Interviewer: The target is putative odorant binding protein 12 from the insect Conopomorpha sinensis, possibly only one domain of it. The binder is a nanobody, numbered here straight along its chain.
Target sequence: MSFTDEVGRIEQGKFIEDHRVMCYIACVYRTVLVVRDGRLDRRMINSEVDLLFPRNMRTAVKNAVADCAYLQDEYDDFCEAMFYVTKCIYETDPDNFVFP
Starting binder sequence: EVQLVESGGGQVETGGSLRLSCQASGSDSPIPPFAWFRQRPGKEREFVATIFLSGVSTTYGSSVKGRFTISRDNAKSTVYLQMNSLKPEDTAVYYCYALLRGTRSWGQGTQVTVSS

Co-folded model of the target and the binder:
Amino acid sequence: MSFTDEVGRIEQGKFIEDHRVMCYIACVYRTVLVVRDGRLDRRMINSEVDLLFPRNMRTAVKNAVADCAYLQDEYDDFCEAMFYVTKCIYETDPDNFVFP
Amino acid sequence: EVQLVESGGGQVETGGSLRLSCQASGSDSPIPPFAWFRQRPGKEREFVATIFLSGVSTTYGSSVKGRFTISRDNAKSTVYLQMNSLKPEDTAVYYCYALLRGTRSWGQGTQVTVSS
């Protein structure tokens, strides 16, 4: 399975435990400006959710992030932290999951 | 610095179609994600659609879901909004929004008018 195929599966809720996939996720978060001081910043995320999501989805997305953000403290490796936070967000509401 | 330029607005009859474009220029990087907003007469600006960096994930406002399609062409640094089955209620100024590397950019807006 190619790397392109593996990262394409994230949006389908398939979280392949490959460090390259994990670092891809981390790179996407840095690109969309939700990372500050090597951490996901909930204030930055909430601001972007207000701009990027329809009104009826905003509270659920923000709550999923709030419930899952603690996982970034369980991993020393930033790529792993971002991977498991993202997986947690997916598992909170799989039908409405959107990966940036 | 990134600048966003909308185009493709105009007047069309009910049931018709229009395709809006939003081109990012000035900066050298593609801008993820892109979003469209609109402001209908007498109303607050409302969310229309978002396309995320991968180009696969999209979200839509409930009033346009199924009729509007957002897409992107990263080679041209351009995002599109294909608007089908247009209704008078879709009459609005449509704005493009993008976020990249600490820069939040809004376009100037393009008018869409749907006549009966």
How does the starting design sit on the target?

Designer: It covers a greasy patch with charged spots at its edges. In the binder's framework, F37 and W106 pack on target L51, while F47 packs on L52, F53 and P54. From CDR1, P33 rests on V32 and L52. In CDR2, the side chain of T50 hydrogen-bonds to the backbone of L52, F52 spans L52, F53, V98 and P100, L53 meets V28, and S54 and S57 hydrogen-bond to E11. In CDR3, L99 packs on L33 and E48, Y97 hydrogen-bonds to E48 and covers L51 and L52, and R104 forms a salt bridge with E48. All of this, structures and outcomes alike, comes from a prediction model, and no experiment has confirmed it.

Interviewer: Take P33V with L100Q. In CDR1, P33 packs on target V32 and L52; in CDR3, L100 only grazes T31. Does this mutant reduce the binder's affinity for the target?

Designer: Yes, predicted affinity decreases, so the working design stays as it is. The model no longer settles on a clear placement for either new side chain. Valine is still greasy, so lost proline rigidity may matter at 33, but L100Q also adds polarity, and the two effects can't be separated.

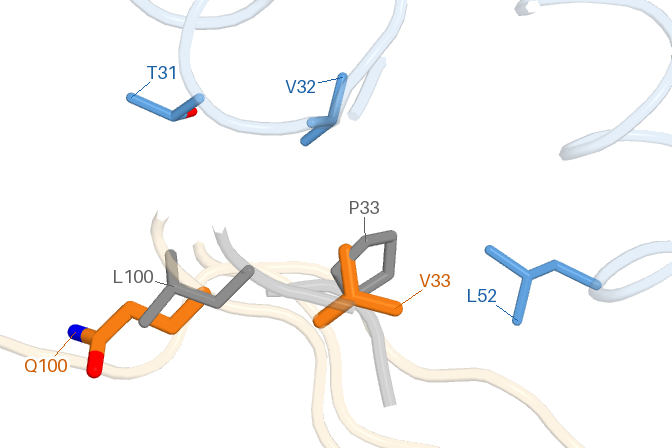
Close-up of P33V and L100Q near target residues T31, V32 and L52, with the old side chains gray, the new ones orange and the target blue. Each close-up shows one of several predicted models, with close polar atoms joined by dashes; the text follows the consensus of the predictions, so the two can differ.

Interviewer: Next, F52I with L99M. F52, in CDR2, lies across target L52, F53, V98 and P100, and L99, in CDR3, packs on L33 and E48. Does this pair improve the affinity?

Designer: No, predicted affinity drops, and neither replacement is kept. No dependable contacts can be read for I52 or M99. Both are greasy, so polarity isn't the issue; the likelier loss is the flat aromatic ring at 52.

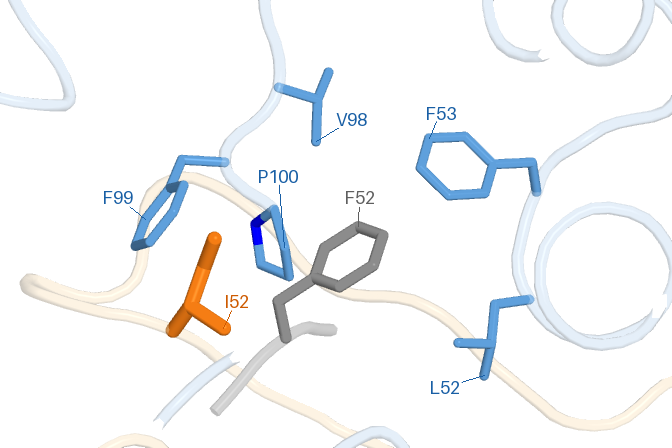
Close-up of F52I beside target residues L52, F53, V98, F99 and P100.

Interviewer: S57H and T103L come together. The side chain of S57, in CDR2, hydrogen-bonds to target E11 and to the backbone of F99, while T103, in CDR3, has no lasting contact. Is the binder improved by these replacements?

Designer: It appears not; predicted binding worsens, and the working design is unchanged. The pose is too uncertain to place H57 or L103. Histidine is much bulkier than serine, which may disturb a snug spot, though T103L could contribute too.

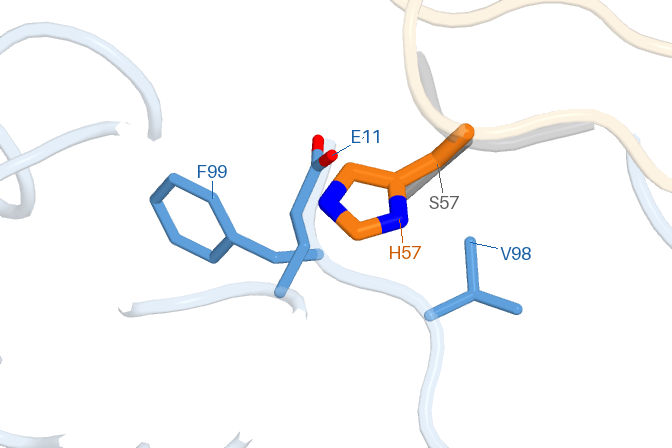
Close-up of S57H, laid onto the earlier design's pose, with target residues E11, V98 and F99.

Interviewer: Now F52K with Y97R. F52 has the contacts already described, and Y97, in CDR3, hydrogen-bonds to target E48 and packs on L51 and L52. Does the double replacement weaken the interaction?

Designer: Yes, the predicted interaction weakens, and both residues revert. Neither K52 nor R97 gets a trustworthy position. Two aromatic rings give way to charged chains over a largely greasy surface, which probably costs more than any attraction to E48 returns.

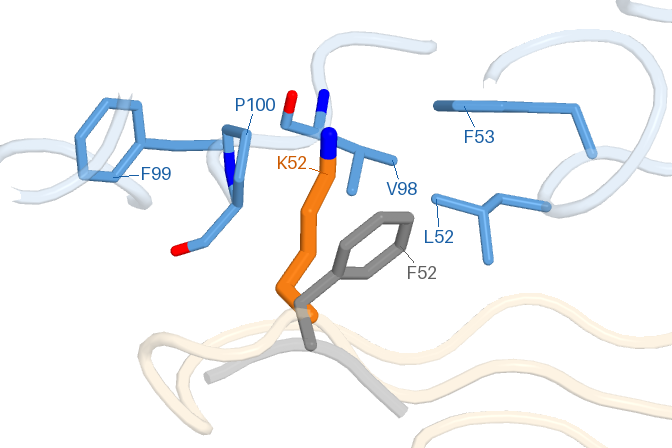
Close-up of F52K, laid onto the earlier design's pose, with target residues L52, F53, V98, F99 and P100.

Interviewer: S29F and L99V are next. S29, in CDR1, makes no steady contact with the target, and L99 packs on L33 and E48. True or false: this mutant outperforms the working design.

Designer: True, and by a large margin in the predictions. S29F and L99V are carried forward together. F29 still has no steady contact, and V99 keeps L33 but gives up E48. The contacts at these two positions don't explain so large a gain. A smaller side chain at 99 may simply fit better, but nothing separates its share from that of S29F. Nearby, P33 and L53 now also pack on P100.

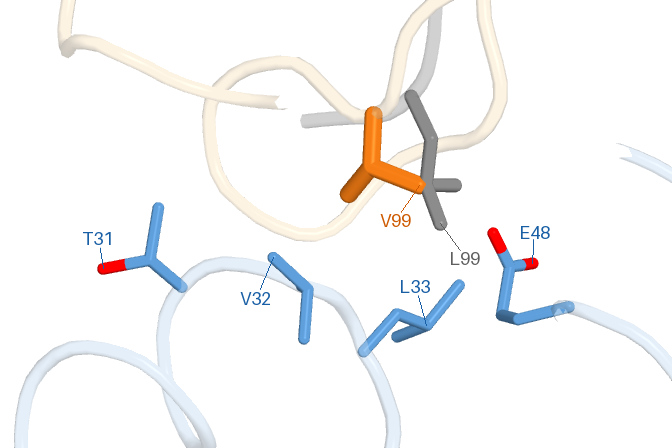
Close-up of L99V with target residues T31, V32, L33 and E48.

Interviewer: On that new working design, Y97D joins G102D. Y97 still bonds to target E48 and covers L51 and L52; G102, also in CDR3, lightly brushes L33. Better binder, worse binder, or equivalent?

Designer: Worse binder, by a large predicted margin, so both replacements are dropped. The model can't place either aspartate with confidence. D97 loses the aromatic ring and brings a negative charge towards the negative E48, a plausible cause, with G102D as a possible accomplice.

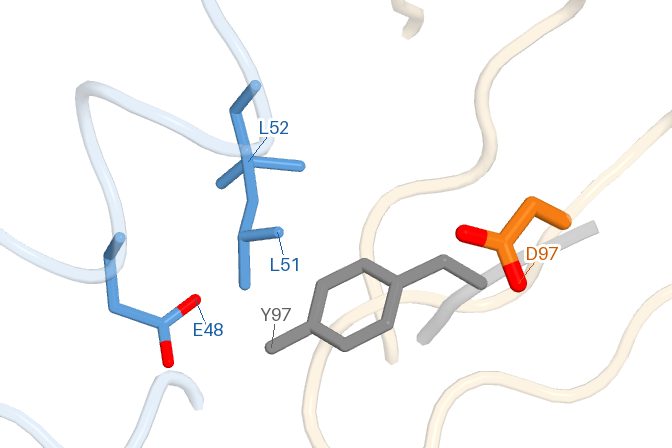
Close-up of Y97D with target residues E48, L51 and L52.

Interviewer: P33T and S54I follow. P33 packs on target V32, L52 and P100, and S54, in CDR2, hydrogen-bonds to E11 and packs against it. Does this mutant reduce affinity?

Designer: Yes, predicted affinity falls sharply, and the working design holds. T33 and I54 both lack a reliable pose. Isoleucine can't hydrogen-bond through its side chain, so the polar link to E11 would go, but the loss of P33 may weigh as much.

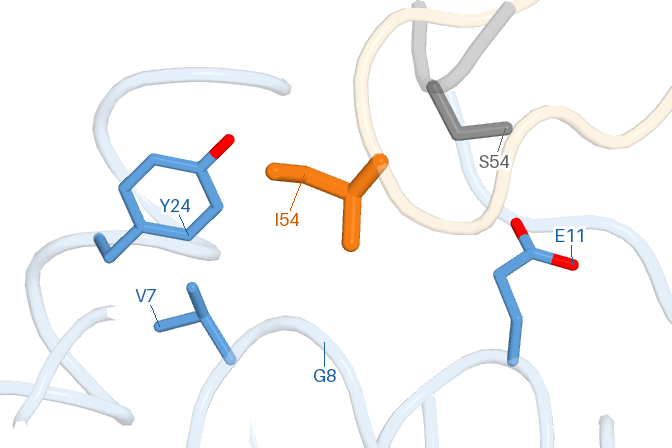
Close-up of S54I with target residues V7, G8, E11 and Y24.

Interviewer: Then P33F with L53M. P33 is as before, while L53, in CDR2, packs on target V28 and P100 and shares a backbone-to-backbone hydrogen bond with P100. Does the pair improve affinity?

Designer: No, predicted affinity drops a long way, and neither is retained. Where F33 and M53 would sit remains unclear. Both stay greasy, so shape is the likelier problem: phenylalanine is far larger than proline, and methionine is longer and floppier than leucine.

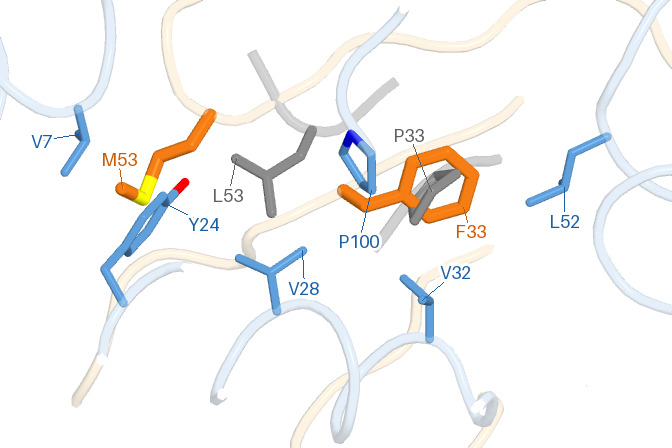
Close-up of P33F and L53M with target residues V7, Y24, V28, V32, L52 and P100.

Interviewer: S54L is paired with R104E. S54 holds target E11, and R104, in CDR3, forms a salt bridge with E48 and packs on L51. Is the binder improved?

Designer: It appears not; predicted binding is far worse, and the working design stands. No firm contacts emerge for L54 or E104. Glutamate at 104 turns a salt bridge into a repulsion between like charges, which is probably costly, while S54L also removes a polar partner for E11.

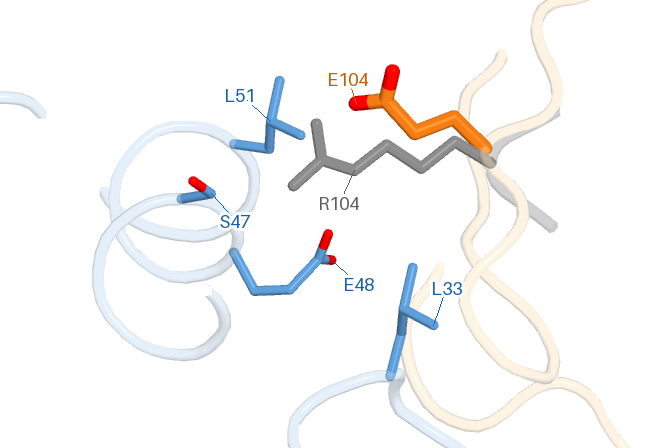
Close-up of R104E, laid onto the earlier design's pose, with target residues L33, S47, E48 and L51.

Interviewer: P32R and T59I are tried together. P32, in CDR1, has no steady contact, and T59, in CDR2, packs on target P54 and M57. Do they weaken the interaction?

Designer: Yes, the predicted interaction is much weaker, and both are set aside. Neither R32 nor I59 can be located with confidence. The contacts don't explain this one: isoleucine could in principle still pack on P54 and M57, and P32 has little to lose.

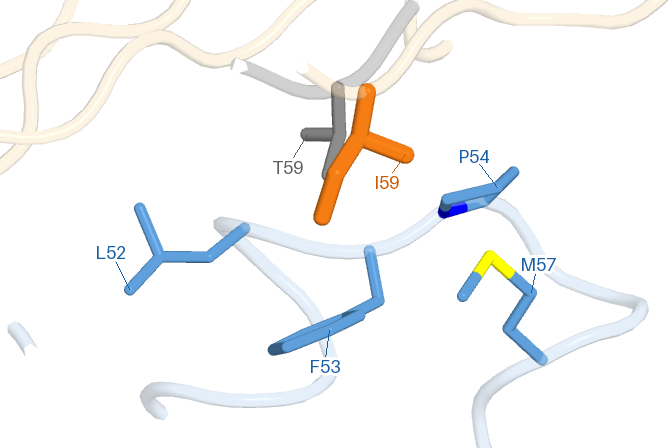
Close-up of T59I with target residues L52, F53, P54 and M57.

Interviewer: F52L and V99H now. F52 covers target L52, F53, V98 and P100, and V99 packs on L33. True or false: this mutant outperforms the working design.

Designer: False; it is predicted to underperform badly, so F52 and V99 remain. The modelled contacts of L52 and H99 can't be trusted. Leucine is greasy but has no ring, in line with the results for isoleucine and lysine at 52. Histidine is also more polar than the valine it replaces, so the blame may be shared.

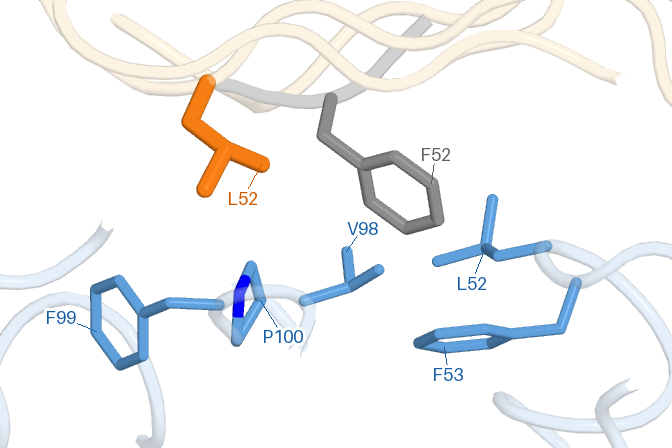
Close-up of F52L with target residues L52, F53, V98, F99 and P100.

Interviewer: P33E is combined with V99P. P33 packs on target V32, L52 and P100, and V99 on L33. Better, worse, or equivalent?

Designer: Worse, by a large predicted margin, and the working design is kept. Here the pose is readable. E33 still packs on V32 and L52 but sits close to E48, and like charges repel. P99 loses L33 and only skims T31 and V32. Elsewhere, P32 gains T31 and V32 and T59 gains F53, while F52 loses L52 and L53 loses P100. The charge clash is a likely cause, though V99P may add to it.

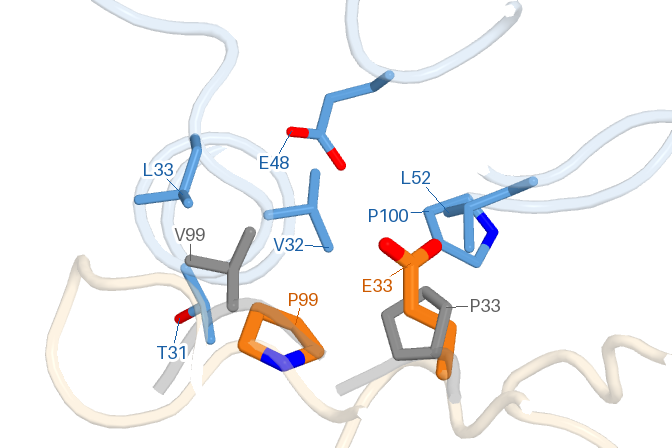
Close-up of P33E and V99P with target residues T31, V32, L33, E48, L52 and P100.

Interviewer: T50F comes with L53F. The side chain of T50, in CDR2, hydrogen-bonds to the backbone of target L52 and packs on that residue; L53 holds V28 and P100. Does this reduce affinity?

Designer: Yes, predicted affinity falls steeply, and both replacements are rejected. F50 and F53 have no settled position. Phenylalanine is larger than either original, and at 50 it also lacks the hydroxyl that bonds to L52, so crowding and a lost hydrogen bond are both plausible.

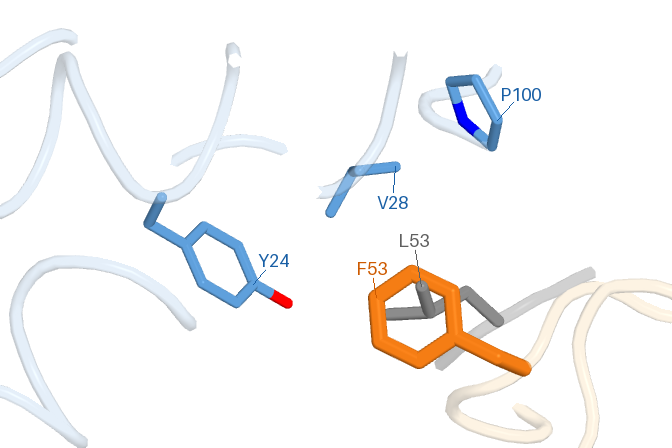
Close-up of L53F, laid onto the earlier design's pose, with target residues Y24, V28 and P100.

Interviewer: Y97R returns, this time with R104K. Y97 bonds to target E48 and covers L51 and L52; R104 pairs with E48 and packs on L51. Does this mutant improve affinity?

Designer: No, predicted affinity drops heavily, and the working design is untouched. The model commits to no placement for R97 or K104. Lysine keeps the positive charge, so the missing tyrosine ring is the more natural suspect, but R104K isn't tested alone.

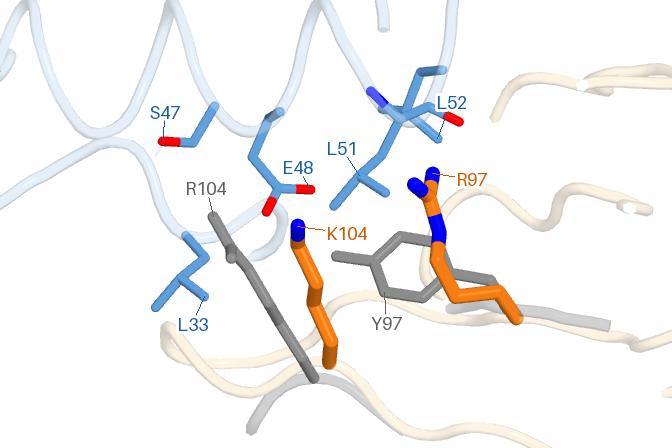
Close-up of R104K and Y97R, laid onto the earlier design's pose, with target residues L33, S47, E48, L51 and L52.

Interviewer: P30I and S54N are next. P30, in CDR1, packs on target T31, and S54 hydrogen-bonds to E11 and packs on it. Is the binder improved?

Designer: It appears so; predicted binding is plainly better, and both replacements join the working design. I30 still packs on T31, while N54 touches E11 only lightly. The contacts don't account for the gain. Asparagine does stay polar beside E11, unlike the isoleucine and leucine tried there, but the credit can't be divided.

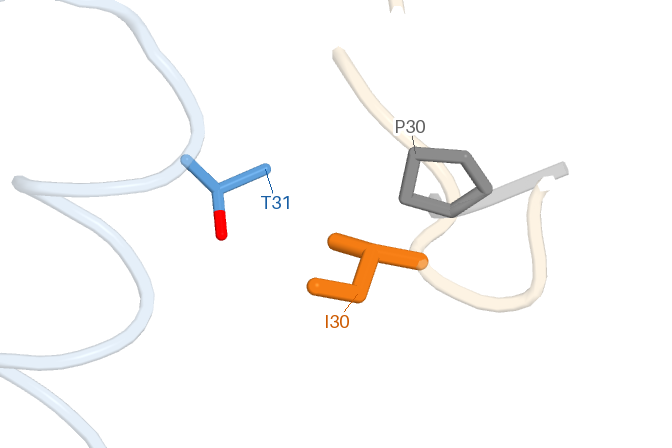
Close-up of P30I with target residue T31.

Interviewer: With those in place, S57W is paired with V99Y. S57 now only skims target E11 and V98, and V99 packs on L33. Does the pair weaken the interaction?

Designer: Yes, the predicted interaction is far weaker, and S57 and V99 stay. W57 and Y99 have no reliable pose. Both new side chains are much larger than the old ones, so crowding is a reasonable guess at either site.

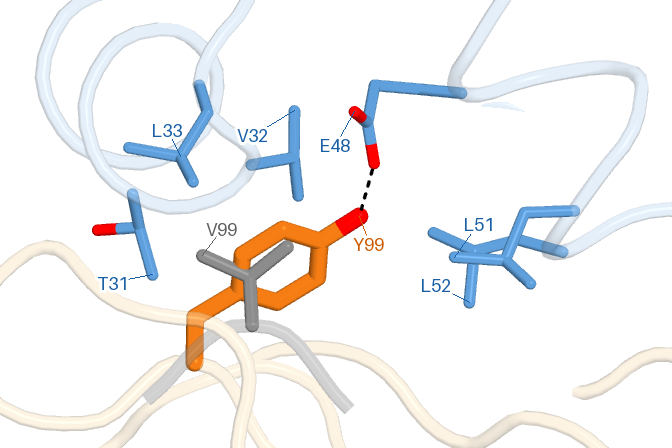
Close-up of V99Y with target residues T31, V32, L33, E48, L51 and L52.

Interviewer: V99Y appears again, now with R101Y. V99 packs on target L33, and R101, in CDR3, has no steady contact. True or false: this mutant outperforms the working design.

Designer: False; it is predicted to do far worse, and nothing carries over. Again the new side chains can't be placed. V99Y fails beside two different partners, which makes its bulk a stronger suspect without proving it.

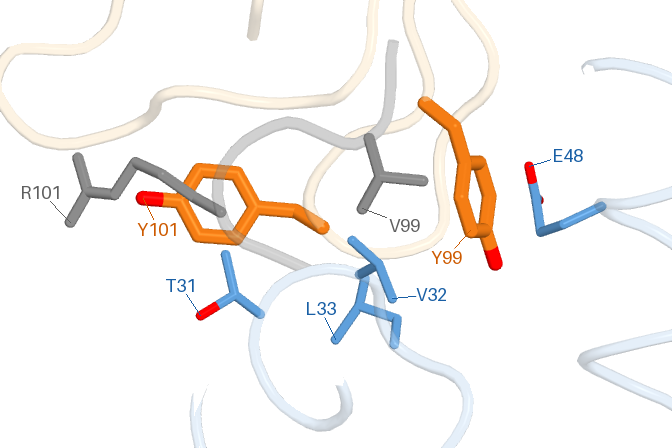
Close-up of V99Y and R101Y with target residues T31, V32, L33 and E48.

Interviewer: I30S and V99L: I30 packs on target T31, and V99 on L33. Better, worse, or equivalent?

Designer: Worse, by a large predicted margin, so I30 and V99 remain. S30 loses T31, as a small polar side chain well might. L99 actually touches more, reaching V32, L33 and E48, so added contact there doesn't rescue the mutant.

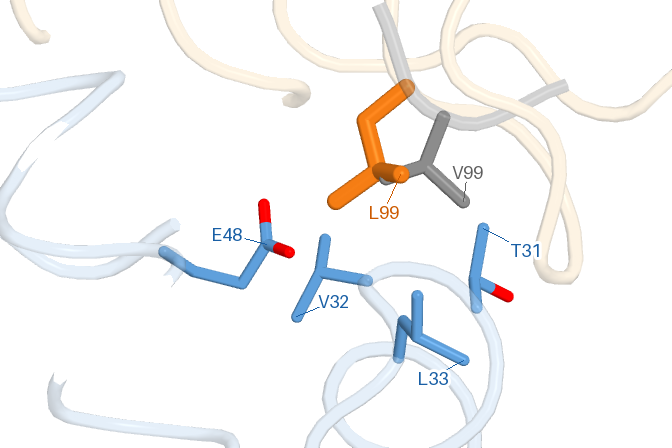
Close-up of V99L with target residues T31, V32, L33 and E48.

Interviewer: Which design stands at the end?

Designer: The one carrying S29F, P30I, S54N and L99V. It is predicted to be far better than the start, though its modelled interface earns only moderate confidence.
Final binder sequence: EVQLVESGGGQVETGGSLRLSCQASGSDFIIPPFAWFRQRPGKEREFVATIFLNGVSTTYGSSVKGRFTISRDNAKSTVYLQMNSLKPEDTAVYYCYAVLRGTRSWGQGTQVTVSS

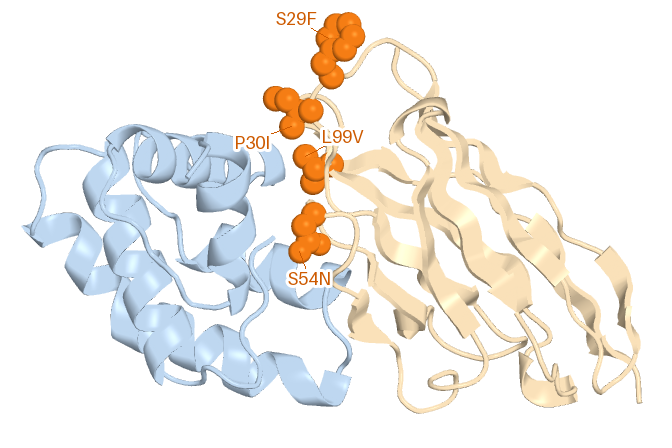
The whole final complex, with the target pale blue, the binder pale orange and the side chains that differ from the start shown as orange spheres.

Interviewer: So what does this target want from a binder?

Designer: The predictions favor aromatic rings at 52 and 97. F52 covers target F53, V98 and P100, and isoleucine, leucine and lysine all lose there; Y97 serves L51, L52 and E48, and arginine and aspartate lose. They also favor proline at 33, against V32 and L52, over valine, threonine, phenylalanine or glutamate. At 99, a compact greasy valine facing L33 looks best, since methionine, histidine, proline, tyrosine and a return to leucine all fare worse.

Near E48, the binder does well to keep R104 positive and avoid new acids. Whether lysine could replace that arginine is open, because it is tried only alongside Y97R. Near E11, position 54 seems to want a small polar side chain, not a greasy one. Isoleucine at 30 suits T31, though its benefit arrives together with S54N.

T50, L53, S57 and T59 are best left alone, especially from bulky replacements at 50 and 57. F37, F47 and W106 pack on the greasy L51 to P54 stretch but are never varied, so their importance is inferred from contacts alone. Since every mutant here changes two residues at once, each of these lessons is a lean, not a proof.